Client: The target is a YlxR domain-containing protein from Bacillota.

Target sequence: MRKIPQRTCIVCGEKIDKKNLIRVVKNKEGEVFYDPTGKANGRGAYLCGSDECTEAILKKNALNRAFKMEIDEAVKLKIMDDVKNAKK

Starting antibody Fv: VH: EVQLVQSGAEVKKPGESLKISCKGSGYDFDDHDIGWVRQMPGKGLEWMGLIDPFDSFGEYSPSFQGQVTISADKSITTAYLQWSSLKASDTAMYYCARERGIGHPILESWGQGTLVTVSS VL: DIVMTQTPLSSPVTLGQPASISCRSSQSLSAYNGIYGFSWLQQRPGQPPRLLIYEVSTRASGVPDRFSGSGAGTDFTLKISRVEAEDVGVYYCMQTDGYPETFGGGTKVEIK

Structure prediction before any mutation:
Amino acid sequence: MRKIPQRTCIVCGEKIDKKNLIRVVKNKEGEVFYDPTGKANGRGAYLCGSDECTEAILKKNALNRAFKMEIDEAVKLKIMDDVKNAKK
Amino acid sequence: EVQLVQSGAEVKKPGESLKISCKGSGYDFDDHDIGWVRQMPGKGLEWMGLIDPFDSFGEYSPSFQGQVTISADKSITTAYLQWSSLKASDTAMYYCARERGIGHPILESWGQGTLVTVSS
Amino acid sequence: DIVMTQTPLSSPVTLGQPASISCRSSQSLSAYNGIYGFSWLQQRPGQPPRLLIYEVSTRASGVPDRFSGSGAGTDFTLKISRVEAEDVGVYYCMQTDGYPETFGGGTKVEIK
């Protein structure tokens, strides 16, 4: 059996199996978006899916630090909403 | 134990190509970025860029964009720094370092360095 | 680019006396939850850099408690409470909150 890769949550630092992590991607064009497929091209930032870590997308600027760029509040809000809707 | 073992010192001439390596062990290679740092003789440290081996994503400091290629081969847990055409100004010590992860960009472990000397 | 300016450039210190190294960033670092991507590295003569302190004030594993870090915003400090012979080397600050990542110019600590 192949070992399932783990990733570190950008907020809390916990290692969680990739299938349980939420992926947000920055592509080569600098666009930042929620990636439900796990396959979008770009650099992935991962979240554990807890309410606190999901809120950090908007309220704590977690993605700004992870991607080292300014991200429009509207973009962060859309990402947070997409993540919340995917957890339903 | 986490280890980063770099390839040996290189003596090259201007215009030659070069690929130096950084082999990681003691951890899950796919879980961490590998960054590259240049130290010119008698000078300080300069960030060159990184490779995320899981996403195969390279990111470069603007000063090094187009000057080097950073890559990785997950099957042998090795990161690479590569020049297509060396210049005398590329003479330096090159370090690789393992980052804890995106969002936690802490350079926890360092390779021993690879001295590259480029002279005509 | 965020410029990291270290002072002093050289710090000759009598063995057993304190040393203090300052690092100033050209713009305020983007704290996350009060935590900065700011580190101190030590490079002993002939050796690779070694992580000393990360997130401004957290000592890396194996780093003696005589090393401490503090600061916020643009002003950061590394202190060595009592300098030992093994502390000789060059100390660098590094920020990883902004793109590109940048280092300070280094501070040489030496025994006089």
């Amino acid at each position: 059996m192949r070992k399932i890769p783990q990733r570190t949550c950008i907020v809390c630092g916990e290692k969680i199996d990739k299938k349980n992590l939420i992926r947000v991607v920055k592509n080569k064009e600098g666009e930042v978006f929620y990636d439900p497929t796990g396959k979008a091209n770009g650099r992935g930032a991962y979240l554990c899916g807890s309410d606190e870590c999901t809120e950090a997308i908007l309220k704590k600027n977690a993605l700004n630090r992870a991607f080292k760029m300014e991200i429009d509040e509207a973009v962060k809000l859309k990402i947070m909403d997409d993540v919340k809707n995917a957890k339903k | 134990e986490v280890q980063l073992v770099q390839s040996g010192a290189e003596v090259k001439k201007p215009g030659e190509s070069l690929k130096i390596s950084c082999k990681g062990s003691g951890y899950d290679f796919d879980d961490h970025d590998i960054g590259w740092v240049r130290q010119m003789p008698g000078k300080g440290l300069e960030w060159m860029g990184l490779i995320d081996p899981f996403d195969s994503f390279g990111e470069y400091s603007p000063s090094f964009q187009g000057q080097v290629t950073i890559s990785a081969d997950k099957s042998i847990t090795t990161a690479y720094l590569q020049w297509s055409s060396l210049k005398a100004s590329d003479t330096a010590m090159y370090y690789c370092a393992r980052e804890r992860g995106i969002g936690h960009p802490i350079l926890e472990s360092w390779g021993q360095g690879t001295l590259v000397t480029v002279s005509s | 680019d965020i410029v990291m300016t270290q002072t002093p450039l050289s710090s000759p210190v009598t063995l057993g006396q304190p040393a203090s190294i300052s690092c100033r960033s050209s713009q305020s670092l983007s704290a996350y939850n009060g935590i900065y991507g700011f580190s101190w590295l030590q490079q002993r003569p002939g050796q690779p850099p070694r992580l000393l302190i990360y997130e401004v004030s957290t000592r890396a594993s194996g780093v003696p408690d005589r090393f401490s870090g503090s600061g916020a915003g643009t002003d950061f400090t590394l202190k060595i409470s009592r300098v030992e012979a093994e502390d000789v080397g060059v100390y660098y600050c590094m920020q990883t909150d902004g793109y590109p990542e940048t280092f300070g110019g280094g501070t040489k600590v030496e025994i006089k």

The structures and binding outcomes discussed here are all computed, not measured.

Numbering sequentially along each chain, should heavy-chain F54->A be considered a downgrade from the starting design?

Consultant: Yes, a large predicted downgrade. In CDR-H2, F54 rests against target P5, R7 and K18. With alanine, no reliable binding arrangement emerges, probably because a methyl group cannot cover the surface that the ring does.

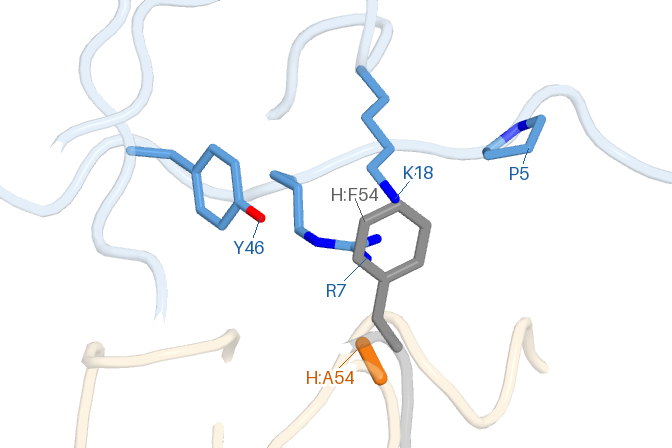
Heavy-chain F54->A, with the old side chain gray, the new one orange, and target P5, R7, K18 and Y46 blue. In every panel, a dashed line is a polar contact in that particular model; only those that persist from model to model count as bonds in the text.

Client: Would light-chain Y32->I compromise the binder's hold?

Consultant: Unlikely; the predicted hold stays about the same. This CDR-L1 tyrosine lies against target K60, N61, A62 and R65. Isoleucine keeps only R65, but light-chain I35 also settles against that arginine, perhaps compensating. The starting design remains the running best.

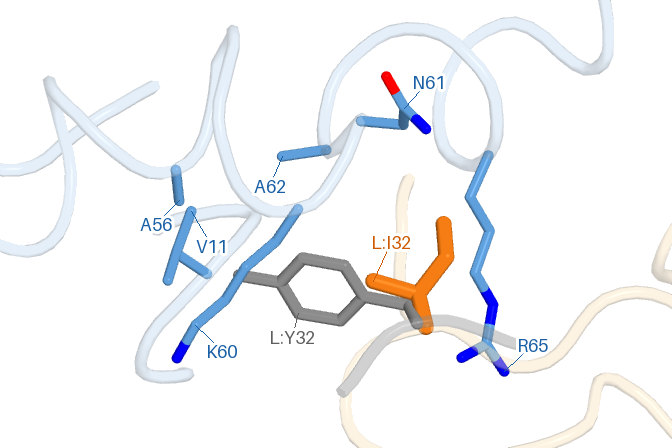
Light-chain Y32->I with target K60, N61, A62 and R65.

Client: What's the verdict on heavy-chain D30->N/F57->Q with light-chain I35->Q?

Consultant: Unfavorable: much weaker predicted binding. Originally, the D30 backbone hydrogen-bonds to target R7, F57 sits against target G42 and R43, and I35 grazes target R65. The variant cannot be placed with confidence. Losing the ring may matter, but this round does not separate the mutations.

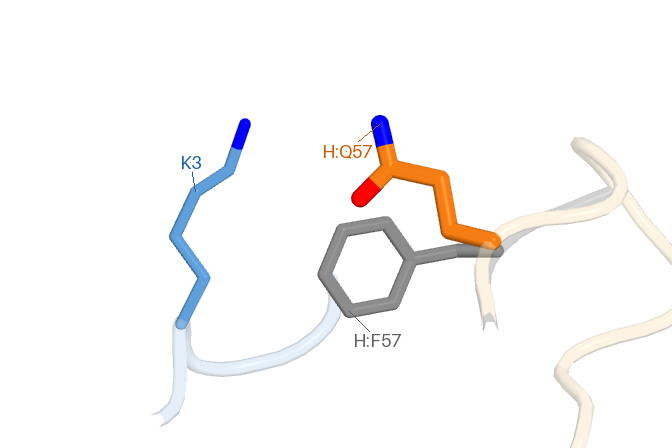
Heavy-chain F57->Q with target K3, the old binder overlaid on the new pose.

Client: Does heavy-chain F57->W with light-chain I35->E/Y99->D leave binding intact?

Consultant: No, it is predicted to impair binding severely. The ring beside target G42 and R43 grows, and acids replace residues that skim target R65 and K68. Those charges look complementary, yet there is no dependable pose to show what goes amiss.

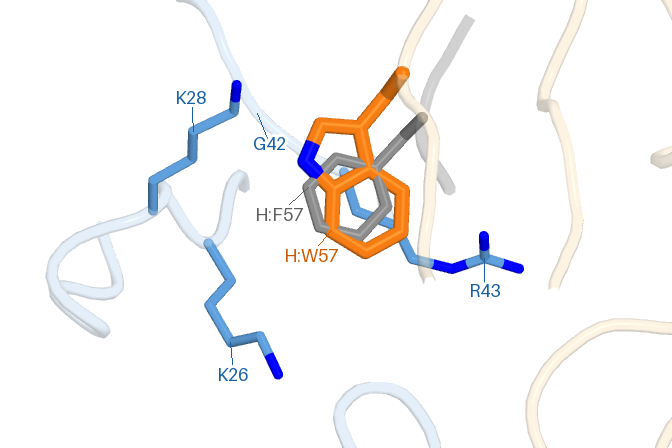
Heavy-chain F57->W with target K26, K28, G42 and R43.

Client: Is light-chain G98->D a downgrade from the running best?

Consultant: Yes, a steep one in the predictions. This CDR-L3 glycine only brushes target K68, and the aspartate variant has no convincing placement. So slight a contact does not explain the loss; perhaps the loop accommodates a carboxylate poorly here.

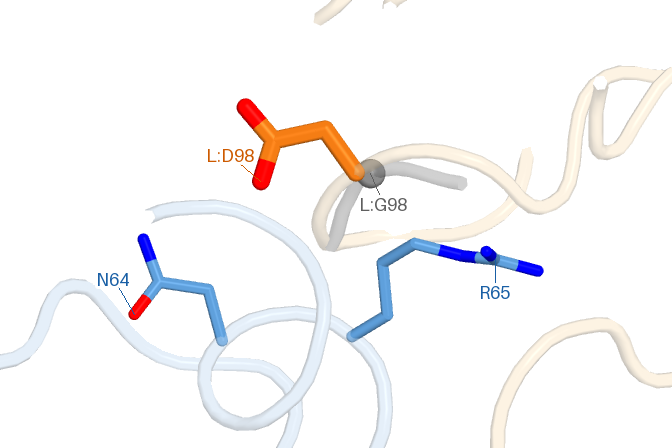
Light-chain G98->D with target N64 and R65, the old binder overlaid on the new pose.

Client: Would heavy-chain I102->E loosen the hold on the target?

Consultant: Yes, the hold is expected to weaken greatly. In CDR-H3, I102 nestles against target R43, A45 and A66, whereas glutamate leaves the complex uncertain. Burying a charge beside two alanines plausibly costs more than the nearby arginine repays.

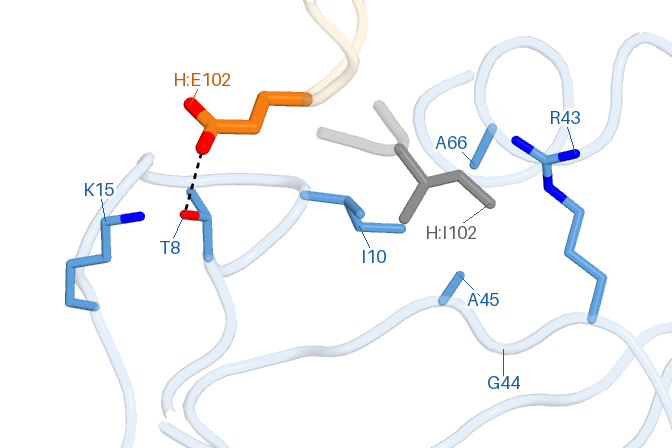
Heavy-chain I102->E with target I10, R43, A45 and A66.

Client: What's the binding verdict on light-chain Y99->L?

Consultant: Favorable: stronger predicted binding, making this the running best. In CDR-L3, leucine fits against target K68, which tyrosine hardly reaches, and may better suit the lysine's hydrocarbon stem. Heavy-chain D28, D52 and E99 gain salt bridges to target K15, R43 and K68 respectively, while R43 loses its packing with heavy-chain L50 and its bridge to heavy-chain E59. Some of the benefit may thus be indirect.

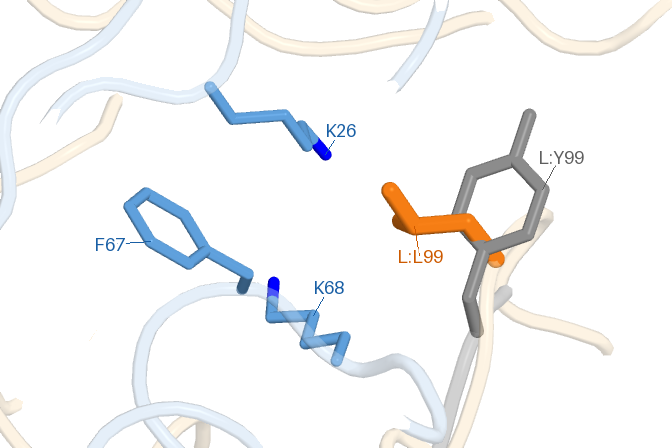
Light-chain Y99->L with target K26, F67 and K68.

Client: Does heavy-chain D31->S/D33->M with light-chain D97->N preserve binding?

Consultant: No, modelled binding falls sharply. In CDR-H1, D31 forms salt bridges with target R7 and K15 and hydrogen bonds with target T8; serine manages only glancing contact. Methionine touches target R43 but cannot replace the D33 salt bridge. Position 97 stays marginal beside target K68, so lost heavy-chain charge pairing is the likelier cause.

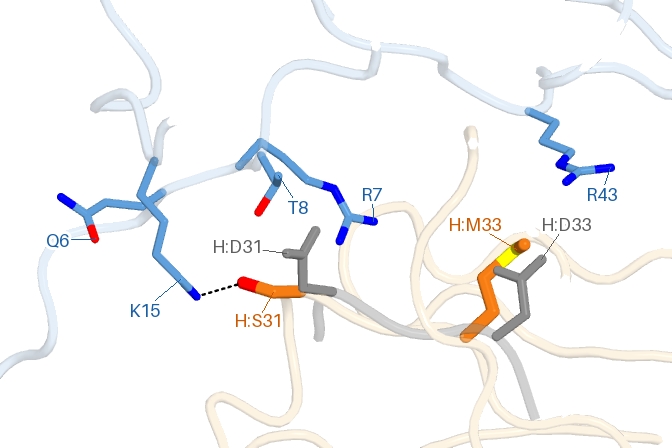
Heavy-chain D31->S/D33->M with target R7, T8, K15 and R43.

Client: Should we count heavy-chain D33->L/F57->W/I102->L as a downgrade?

Consultant: Yes, it is predicted to be one. L33 gives up the salt bridge to target R43, W57 keeps the ring's partners, and position 102 moves from target I10 to R43 and A45. Elsewhere, bridges to target K26 and K68 disappear. The added packing seemingly fails to offset the lost charge pairs.

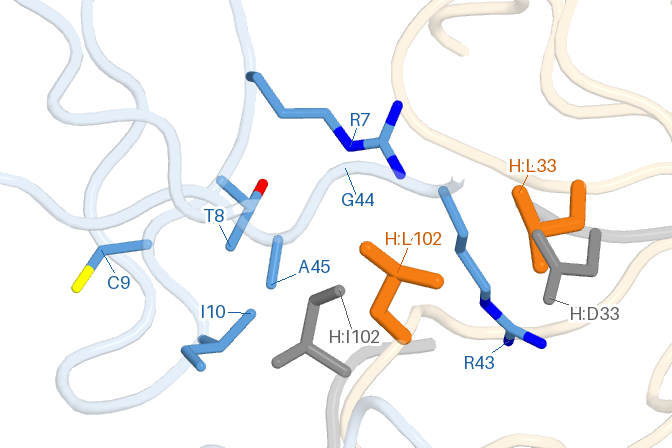
Heavy-chain D33->L/I102->L with target R7, I10, R43 and A45.

Client: Would heavy-chain D31->T alone compromise the hold?

Consultant: Yes, the computed hold suffers badly, and no trustworthy pose remains. Threonine can form hydrogen bonds, but lacks aspartate's charge for pairing with target R7 and K15. Together with the serine round, this suggests that the position needs an acid.

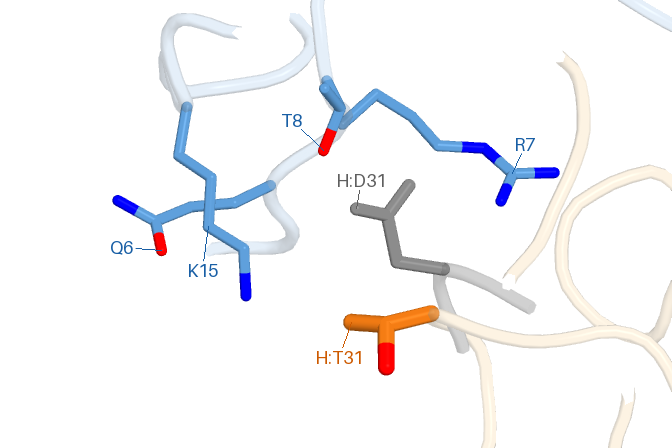
Heavy-chain D31->T with target Q6, R7, T8 and K15.

Client: How does binding fare with heavy-chain E59->N/G103->P and light-chain L99->I?

Consultant: Unfavorably: it is predicted to be far weaker. Beforehand, E59 pairs with target K26, G103 grazes target R65, and L99 leans on target K68. The new contacts are uncertain. Lost charge, a stiffer CDR-H3 or isoleucine's different branching could each contribute.

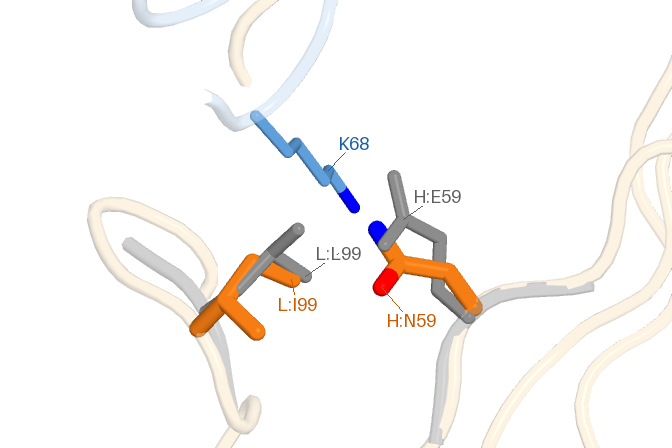
Light-chain L99->I and heavy-chain E59->N with target K68, the old binder overlaid on the new pose.

Client: Does heavy-chain D52->Y/F57->N with light-chain D97->E leave binding intact?

Consultant: No, expected binding drops a long way. In CDR-H2, position 52 trades salt bridges with target R7 and R43 for packing against target Y46. N57 loses contact with target K28, and position 97 remains peripheral. The binder shifts, also parting heavy-chain D31 from its bridge to target R7. Neutral bulk may suit these arginines poorly, though that effect is not isolated.

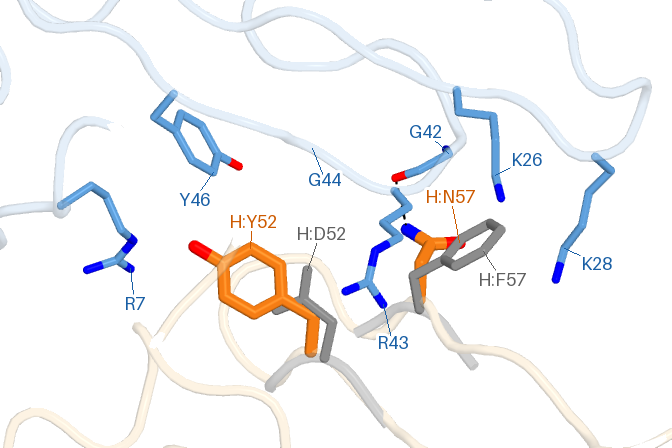
Heavy-chain D52->Y/F57->N with target R7, K28, R43 and Y46.

Client: Is heavy-chain F57->S a step down from the running best?

Consultant: Yes, a predicted step down. Phenylalanine spans target K28, G42 and R43, while serine reaches only R43. Bridges from heavy-chain D28 to target K15 and heavy-chain D52 to target R43 also vanish, suggesting that the ring helps seat the surrounding loops.

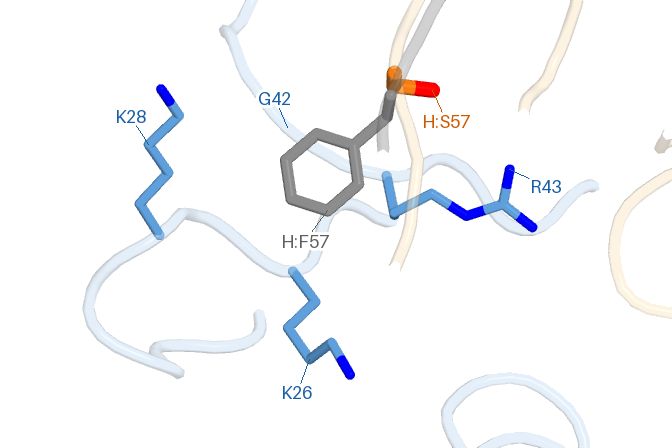
Heavy-chain F57->S with target K26, K28, G42 and R43.

Client: Would heavy-chain G101->N with light-chain A31->N/N33->E weaken the hold?

Consultant: Unlikely; the hold is predicted to tighten, and all three mutations join the running best. Where glycine has no steady partner, N101 packs against and hydrogen-bonds to target T8, and neighboring I102 gains target V11 and C12. Light-chain position 31 stays unengaged, while 33 exchanges packing on target K60 for a faint touch of K59. The contacts point toward CDR-H3, but no mutation can be credited alone.

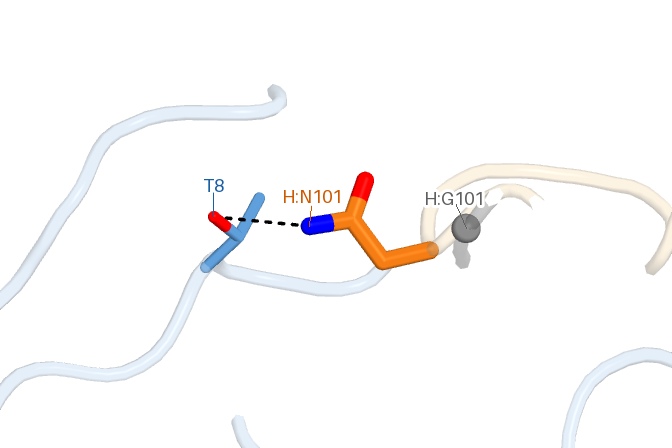
Heavy-chain G101->N with target T8.

Client: What's the verdict on heavy-chain D55->N?

Consultant: Unfavorable: far weaker modelled binding. This CDR-H2 aspartate forms a salt bridge with target R23 and hydrogen bonds with target Y46 and the G44 backbone. Asparagine instead bonds only to the target G42 backbone, and heavy-chain N101 lets go of target T8. Since size hardly changes, the carboxylate's charge and hydrogen-bond acceptors appear to be what counts.

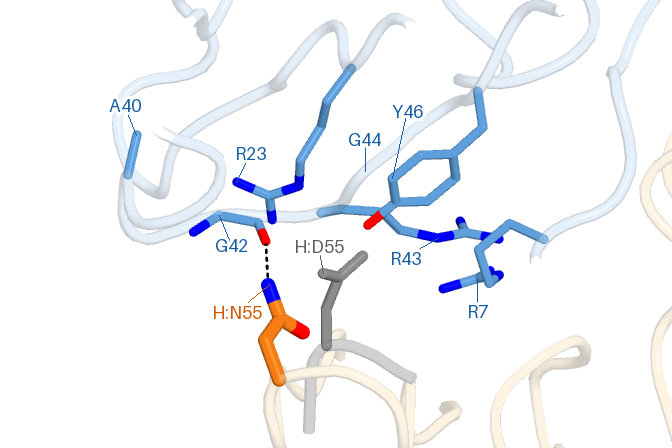
Heavy-chain D55->N with target R23, G42, G44 and Y46.

Client: Does heavy-chain D30->E with light-chain G37->E/G98->L leave binding intact?

Consultant: Yes, and predicted binding improves, so this becomes the running best. In CDR-L1, E37 adds a salt bridge to target R65 where glycine has no stable contact. L98 lies against target M69, a nonpolar match that the earlier aspartate could not offer. Position 30 still just grazes target R7, and heavy-chain I102 trades target V11 and C12 for T8. The light-chain pair plausibly supplies the gain, though neither is tried alone.

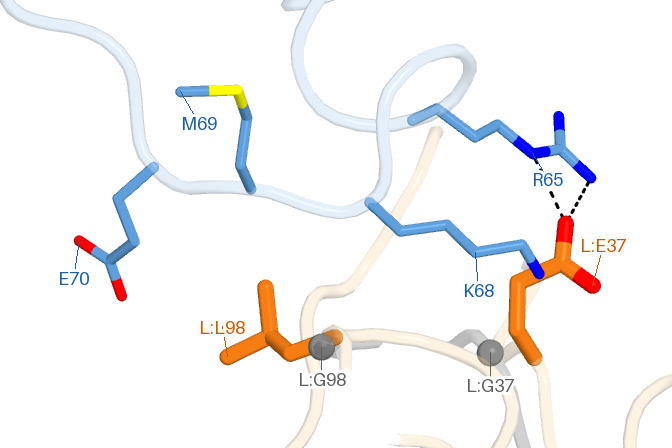
Light-chain G37->E/G98->L with target R65, K68, M69 and E70.

Client: Should heavy-chain E30->Q/D55->T with light-chain L99->Y be considered a downgrade?

Consultant: Yes, a major one by prediction. Q30 gains a backbone hydrogen bond to target R7, but T55 forfeits the bridge to target R23 and the bonds to target G44 and Y46. Y99 keeps the backbone bond to target K68 without leucine's packing. Both losses echo the single mutations at those positions.

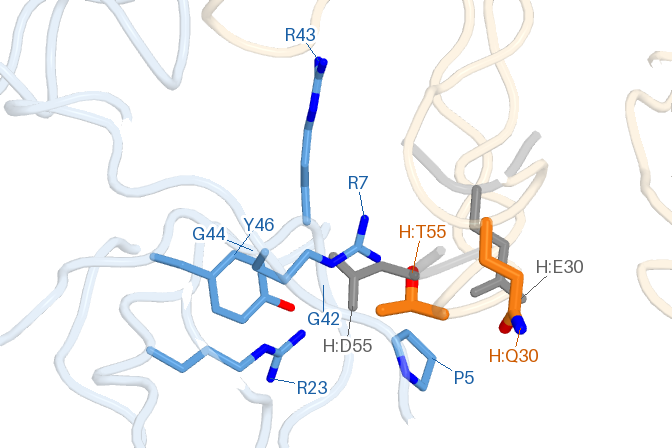
Heavy-chain E30->Q/D55->T with target R7, R23, G44 and Y46.

Client: Would heavy-chain D31->E/L50->Y with light-chain T96->Y compromise the hold?

Consultant: Unlikely; the computed hold is about the same, and the mutations are not carried forward. E31 keeps the bridge to target K15 but loses R7. Y50 turns a slight touch of target R43 into packing and a hydrogen bond, while Y96 loses a backbone bond to target K68. Gains and losses may cancel.

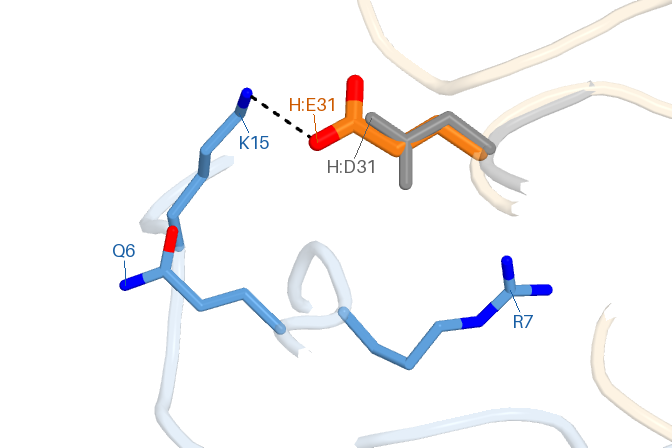
Heavy-chain D31->E with target Q6, R7 and K15.

Client: Which design is best overall?

Consultant: The one carrying heavy-chain D30->E/G101->N and light-chain A31->N/N33->E/G37->E/G98->L/Y99->L. It is predicted to bind far better than the start, with a confidently modelled interface.

Its sequences: VH: EVQLVQSGAEVKKPGESLKISCKGSGYDFEDHDIGWVRQMPGKGLEWMGLIDPFDSFGEYSPSFQGQVTISADKSITTAYLQWSSLKASDTAMYYCARERNIGHPILESWGQGTLVTVSS VL: DIVMTQTPLSSPVTLGQPASISCRSSQSLSNYEGIYEFSWLQQRPGQPPRLLIYEVSTRASGVPDRFSGSGAGTDFTLKISRVEAEDVGVYYCMQTDLLPETFGGGTKVEIK

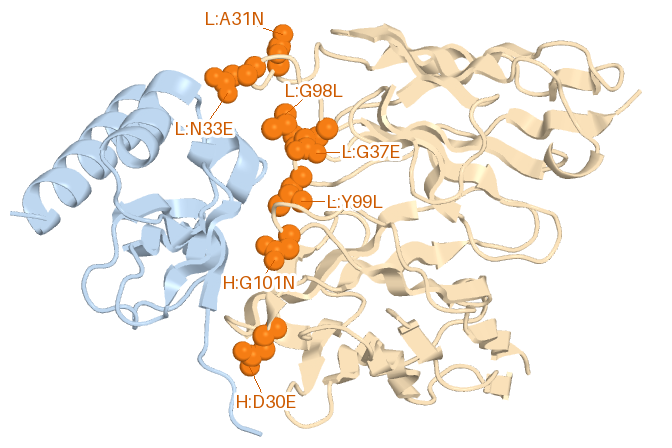
The whole final complex, with the target pale blue, the binder pale orange, and side chains that differ from the start as orange spheres.

Client: What does this target want from a binder?

Consultant: The predictions favor well-placed acids facing its lysines and arginines. The firmest cases are heavy-chain D31, against target R7 and K15, and heavy-chain D55, against target R23. In the best design, heavy-chain D33 and D52 also pair with target R43, and heavy-chain E59 with target K26. Light-chain E33, E37 and E101 meet target K60, R65 and K68 respectively.

Among those charges, they favor nonpolar packing: aromatic rings at heavy-chain 54 and 57, isoleucine at heavy-chain 102 against target T8 and I10, and leucine at light-chain 99 against target K68. Light-chain L98 against target M69 looks useful too, although it arrives with other mutations.

They disfavor neutralizing the central acids, even with a similarly sized amide, and shrinking the rings. Nor is an acid welcome everywhere on this basic surface: at heavy-chain 102 or light-chain 98, it sharply weakens predicted binding.